# Design review: a minibinder against a DUF1036 protein

The target was a DUF1036 domain-containing protein from an Alphaproteobacteria bacterium.

Target sequence: MNRGFETQMRLAIAVALLTVLCASAARAELRVCNKTRNMVALAVGTFDGKDWSSRGWFYAAPKQCAVLIKGTLGSRYYYLHGVHLNVDGGWDGNRGFCVSTKNFAINGRTDCEARGYKRAGFFEIDTGEKESWTTNLSD

Starting binder: MLFDIMKKNKGDYRKIYKDIQKLSEDELKKASEEAMDKIDEHGEDEYASELKQIMVFLQYALAEKQGMAGYFPNTEYNQPADDDAENSDDVKAR

Modelled complex:
């Protein structure tokens, strides 16, 4: 007469596993934290295995973080470009992507000026295949 | 002055943001400095938390003055830095 107990136990275990998996996925992200006293605008460059893309702008207030990608990270490498809004300076690198003054989502990273965009240098971040990552920006 | 705007519109962030949007680019930069100085004085109390939200408003207003717009999808929330070293790196300005 204990068959109902075993069935309830297996259902409870299955529900607990599903809950854990959903909670874990909901917390993953690519986050960039602004450790400076100055405002930061960010752009992210991505490669999905086939196509290059860039997106912006994301804003990280002084001493605060911004989430650039929600969910489990699908790539090992990401590319960032950061500029201050209120003072000179920023974070760049040798990997060119297209950006625009206004909000953008741009396919491809070549011929930026010919397409009406600007070319900006991005630096590479290596997440080491982690599902979630934080880059801290400092002076 | 930022603190006059906050005092006049206490508890009404929509009205605070509306007044912040009227400030010039130079006034927004000055207000940013004033807010950061006050945050540093208060540390982690409720007033500092209000000022951090105000900093987000100042940043959006300044970005708009500079011809930049918010990002898509919707604007992400700003949150305190996390010092977990395993899933993070540090990058210094150049």
């Amino acid at each position: 007469m204990n068959r109902g107990f075993e069935t309830q136990m297996r259902l409870a275990i299955a529900v607990a596993l599903l809950t854990v998996l959903c909670a874990s996925a909901a917390r993953a992200e690519l986050r960039v934290c602004n450790k400076t006293r100055n405002m930061v605008a960010l752009a992210v460059g991505t490669f999905d295995g086939k196509d290059w893309s860039s997106r912006g702008w994301f804003y990280a207030a002084p001493k605060q973080c911004a989430v650039l990608i929600k969910g489990t990270l699908g790539s090992r490498y990401y590319y960032l470009h950061g500029v201050h809004l209120n003072v000179d300076g920023g974070w760049d690198g040798n990997r060119g992507f297209c950006v625009s003054t206004k909000n953008f989502a741009i396919n491809g990273r070549t011929d930026c000026e010919a397409r009406g965009y600007k070319r900006a240098g991005f630096f590479e971040i290596d997440t080491g295949e982690k599902e979630s990552w934080t880059t801290n920006l400092s002076d | 002055m930022l603190f006059d705007i906050m005092k006049k519109n206490k508890g009404d962030y929509r009205k605070i943001y509306k007044d912040i949007q009227k400030l010039s680019e130079d006034e927004l930069k000055k207000a940013s400095e004033e807010a950061m100085d006050k945050i540093d004085e208060h540390g982690e109390d409720e007033y500092a938390s209000e000022l951090k939200q105000i900093m987000v408003f100042l940043q959006y207003a300044l970005a708009e003055k500079q011809g930049m717009a918010g990002y898509f999808p919707n604007t992400e929330y700003n949150q305190p830095a996390d010092d977990d070293a395993e899933n993070s790196d540090d990058v210094k300005a150049r």

All structures and outcomes were computed by prediction and comparison, and none was measured.

## The central loop and helix 4

The first variant was M68Q+F72D+E76L. In the binder's central loop, M68 had rested against target W57 and L85, F72 had grazed target N103, and E76 had formed a salt bridge with target K70. Predicted binding strength was lower than for the start, which remained the working design. None of the new residues kept a steady contact, and the binder shifted. Lost packing or charge pairing may have been responsible, but the swaps could not be separated.

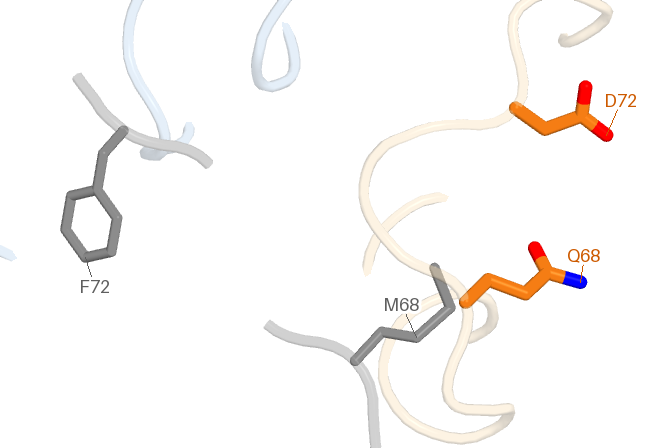
M68Q and F72D, with old side chains gray and new ones orange; target residues, blue elsewhere, are too distant to appear. Dashes in these pictures mark polar contacts in a single prediction; a bond that most other predictions lack is treated as absent in the text.

N78F replaced a loop asparagine that hydrogen-bonded to the backbone of target A61 and touched target Q64. The binder was predicted to hold on about as tightly as the working design, and the swap was not kept. The ring lay against target C65, perhaps making up for the lost bond.

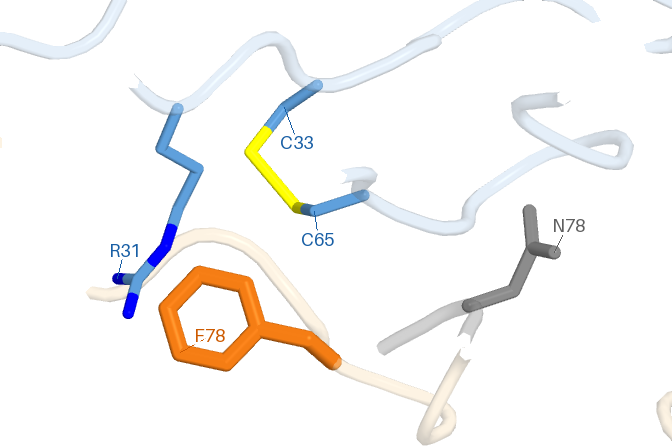
N78F with target R31, C33 and C65.

L58R changed a helix 4 leucine that only brushed target M39. Predicted affinity fell sharply. The binder could not be placed reliably, so no contacts explained the result, though a long, charged side chain may have disturbed packing around the helix.

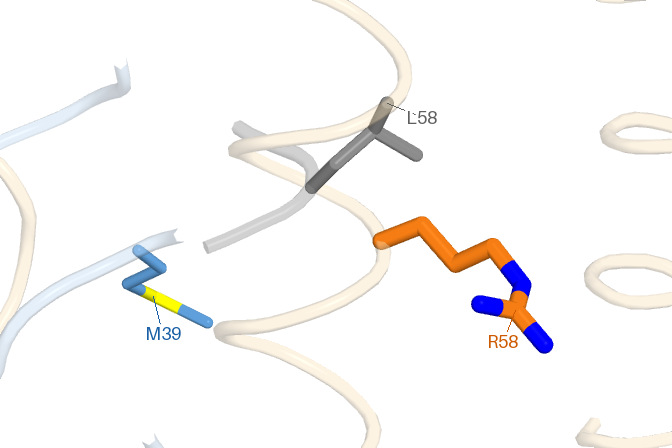
L58R beside target M39.

## The tail and the central loop

A93Q altered the binder's tail, where alanine touched target W91 and paired its backbone with target S138. Computed binding strength was higher, and this variant became the working design. Glutamine preserved those contacts, hydrogen-bonded to target H84 and reached target D139. Its length and polar amide probably engaged partners beyond alanine's reach.

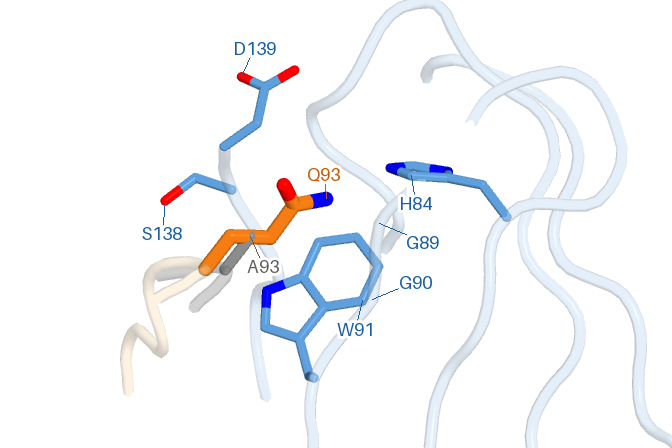
A93Q among target H84, W91, S138 and D139.

N74I changed a loop residue with no lasting target contact. The modelled hold was about as tight as before, and the working design stood. Isoleucine found no partner either, which likely explained the indifference.

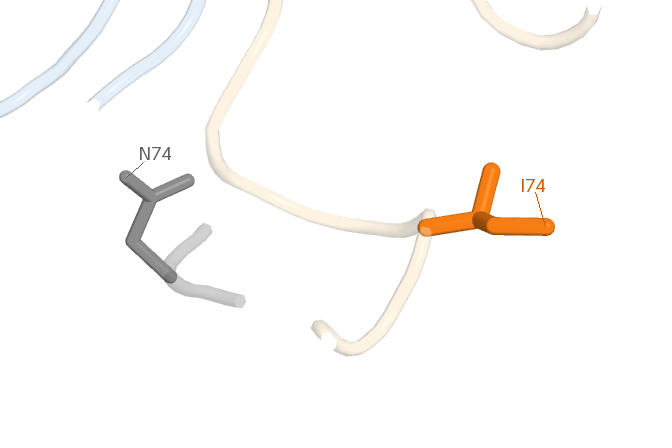
N74I, with no target residue near enough to draw.

M68W enlarged the loop methionine that lay against target W57 and L85 and, in the working design, shared a backbone hydrogen bond with target N103. Expected affinity dropped steeply. No dependable binding arrangement emerged, suggesting that a rigid indole could not fit where flexible methionine had.

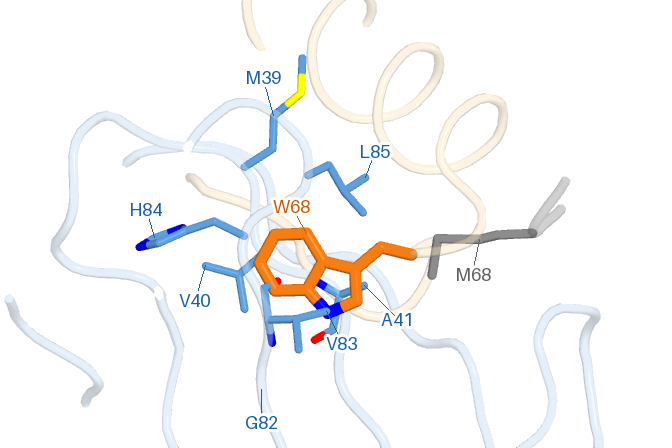
M68W overlaid near target M39, A41, H84 and L85.

## Helices 3 and 4 and the loops

In S32F+N74P+E86D, the helix 3 serine had skimmed target M39 and N86, the loop asparagine had no steady partner, and the loop glutamate's backbone had bonded to target K130. Predicted binding was far weaker than for the working design. Phenylalanine met target N38, M39 and P62, proline made no steady contact, and aspartate kept the backbone bond, while binder Y60 lost target Y59. Added bulk or a stiffer loop could have been the cause.

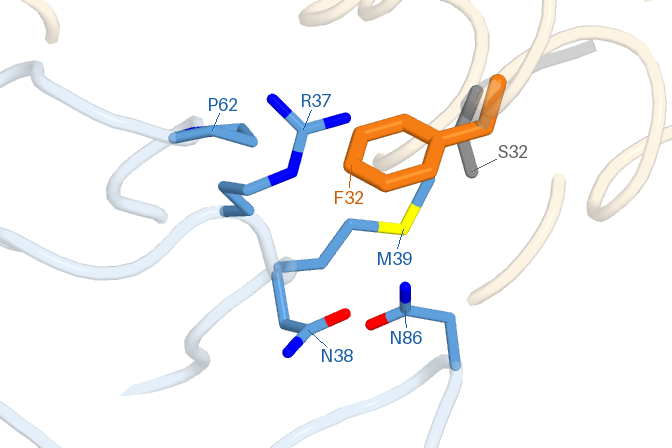
S32F among target R37, N38, M39, P62 and N86.

Y60V removed a helix 4 tyrosine that leaned on target Y59. The binder was predicted to hold on much more loosely. Valine made no steady contact, and binder N78 lost its bond to the backbone of target A61. The short, branched side chain probably could not reach the target's ring, and it is also less suited to a helix.

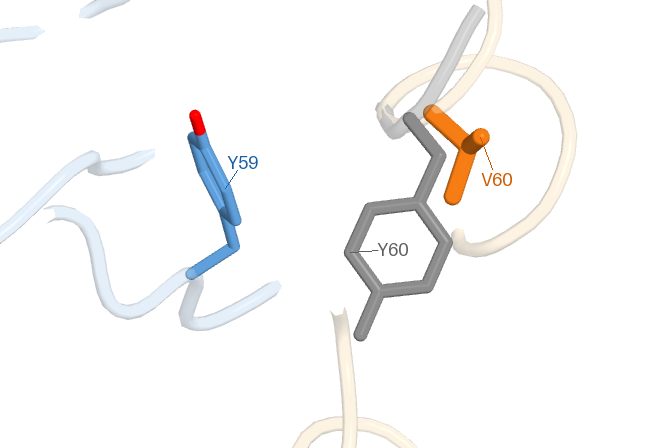
Y60V beside target Y59.

K29Q+A63G+E86D changed a helix 3 contact with target N86, a helix 4 contact with target Y59 and the loop residue bonded to target K130. Computed affinity fell a long way. All these contacts vanished, and the binder moved, bringing its Y13 and Y17 onto the target. Glycine may have loosened helix 4, although its effect was not isolated.

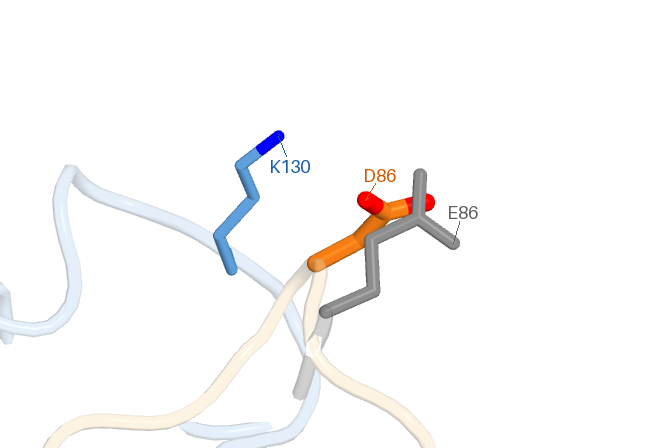
E86D near target K130.

In Y60F+N78G+Q93R, the tyrosine had touched target Y59, the asparagine target A61 and Q64, and the glutamine target H84, W91, S138 and D139. Modelled binding strength was far below that of the working design. Arginine kept the tail contacts and added a salt bridge to target D139, but phenylalanine lost target Y59 and glycine lost the bond to target A61. Those losses may have outweighed any benefit in the tail.

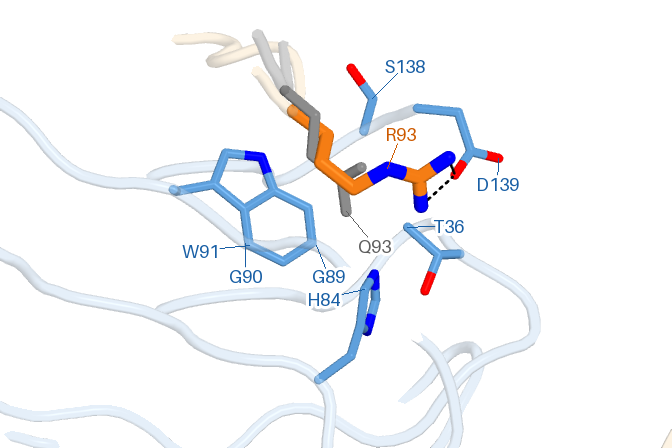
Q93R with target H84, G89, G90, W91 and D139.

## The helical face

L62F replaced a helix 4 leucine nestled against target M39, L85 and N86. The predicted hold was looser. Phenylalanine touched the same residues, but hydrogen bonds from binder N78 to target A61 and from binder E86 to target K130 disappeared. The larger ring may have altered how the binder sat.

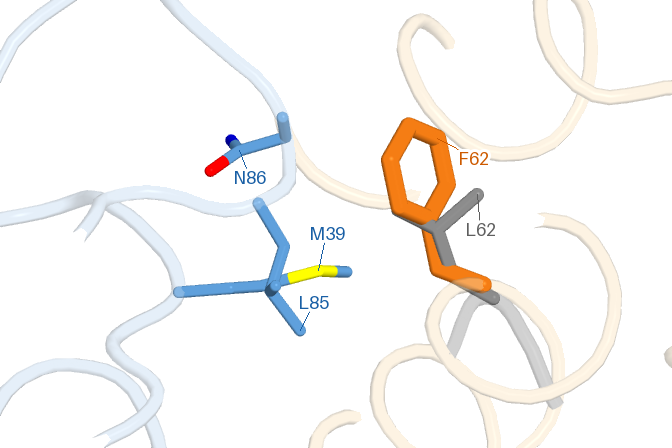
L62F against target M39, L85 and N86.

M36I changed the helix 3 methionine lying against target R37 and P62. Expected affinity fell substantially. Isoleucine had no steady contact, and binder Q59, Y60 and L62 each lost some packing. Methionine's unbranched reach apparently helped seat the neighbouring helix as well.

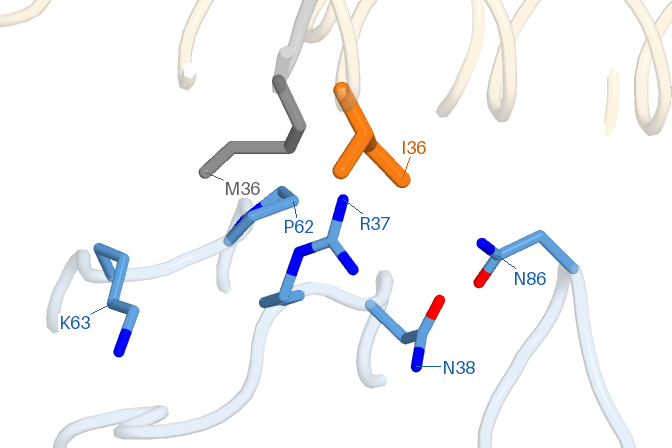
M36I near target R37, N38 and P62.

K52G+L62Q+A63L lay wholly in helix 4, where the lysine's backbone had bonded to target Q64, the leucine had met target M39, L85 and N86, and the alanine had met target Y59. Predicted binding was much weaker, and the complex had no reliable arrangement. Helix flexibility, polarity on a greasy patch and crowding were all possible causes.

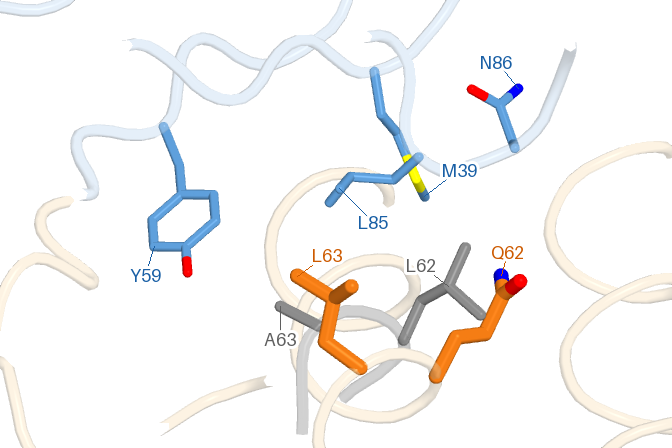
L62Q and A63L overlaid near target M39, Y59, L85 and N86.

A63R changed only that alanine beside target Y59. The binder was expected to hold on about as tightly as the working design, which still carried just A93Q. Arginine found no steady partner, and the binder shifted, losing contacts from its K29 and M36 while its Y13 met target A41, W57 and Y59. This alternative packing may have compensated.

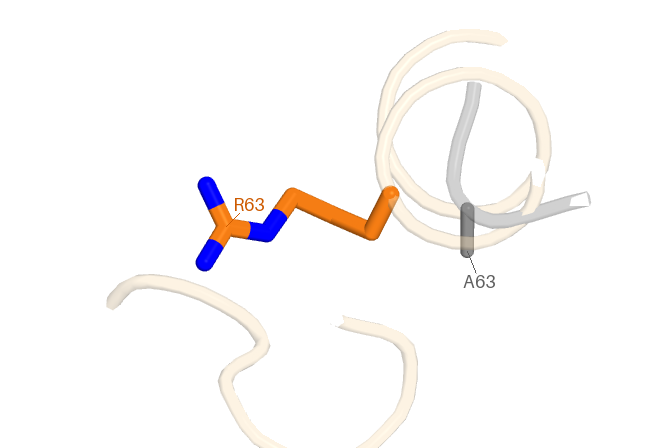
A63R, with no target residue close enough to show.

## Helix 4 and the adjoining loop

M68Q, now alone, replaced the methionine that contacted target W57, L85 and N103. Predicted affinity fell sharply. Glutamine made no lasting contact, and the binder changed position, losing helix 3 packing. Since the side chains are similar in length, the result pointed to a need for hydrophobic character here.

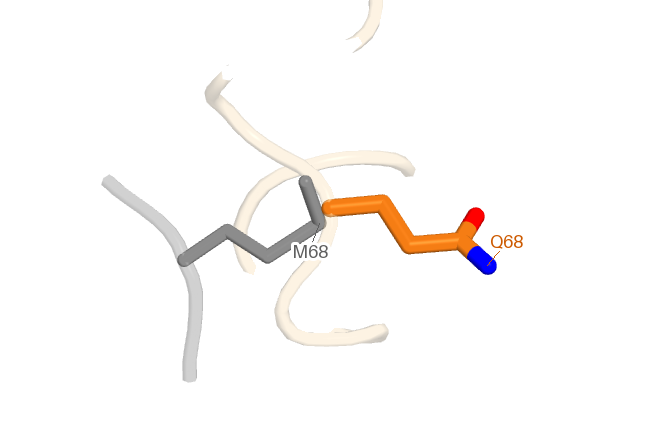
M68Q, with no target residue within drawing distance.

In Q59M+A69S+N74D, the helix 4 glutamine had touched target M39, Y59 and L85 and bonded to the backbone of target V40. In the loop, the alanine had grazed target Y59 and N103, and the asparagine had no steady partner. Computed binding strength was higher, and this variant became the working design. Methionine lay against target M39, Y59, A60 and A61, serine hydrogen-bonded to the backbone of target N103, and aspartate made no steady contact. Nonpolar packing and a tethered loop could both have helped, but no swap could be credited alone.

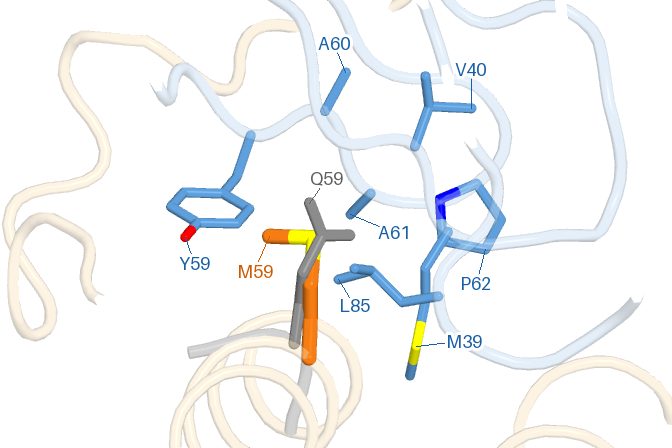
Q59M among target M39, V40, Y59, A60, A61 and L85.

## The whole interface

The best design carried Q59M+A69S+N74D+A93Q. It was predicted to bind far better than the start, with a confidently modelled interface.

Final binder: MLFDIMKKNKGDYRKIYKDIQKLSEDELKKASEEAMDKIDEHGEDEYASELKQIMVFLMYALAEKQGMSGYFPDTEYNQPADDDAENSDDVKQR

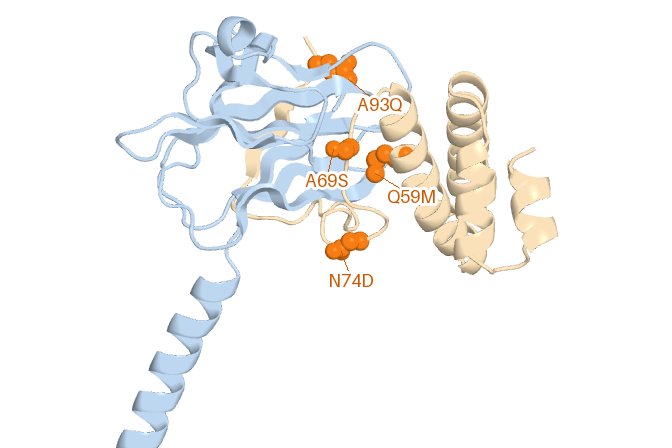
The final complex, with the target pale blue, the binder pale orange and side chains that differ from the start as orange spheres.

The predictions favored closely fitted, largely nonpolar side chains against target M39, W57, Y59, P62 and L85. On the binder, that meant methionine at 36 and 68, tyrosine at 60 and leucine at 62. They also favored glutamine at 93, within hydrogen-bonding reach of target H84. Binder M59, S69 and D74 were supported only as a group.

Binder residues 87 to 93 paired with the backbone of the target strand from T134 to S138, while binder D37, D40, D82 and D83 formed salt bridges with target R37, R31 and K35. Apart from position 93, these residues went untested, so preserving them was the cautious choice.

The predictions disfavored arginine at binder position 58, beta-branched replacements at 36 and 60, aromatic bulk at 62 and 68, and a polar amide at 68.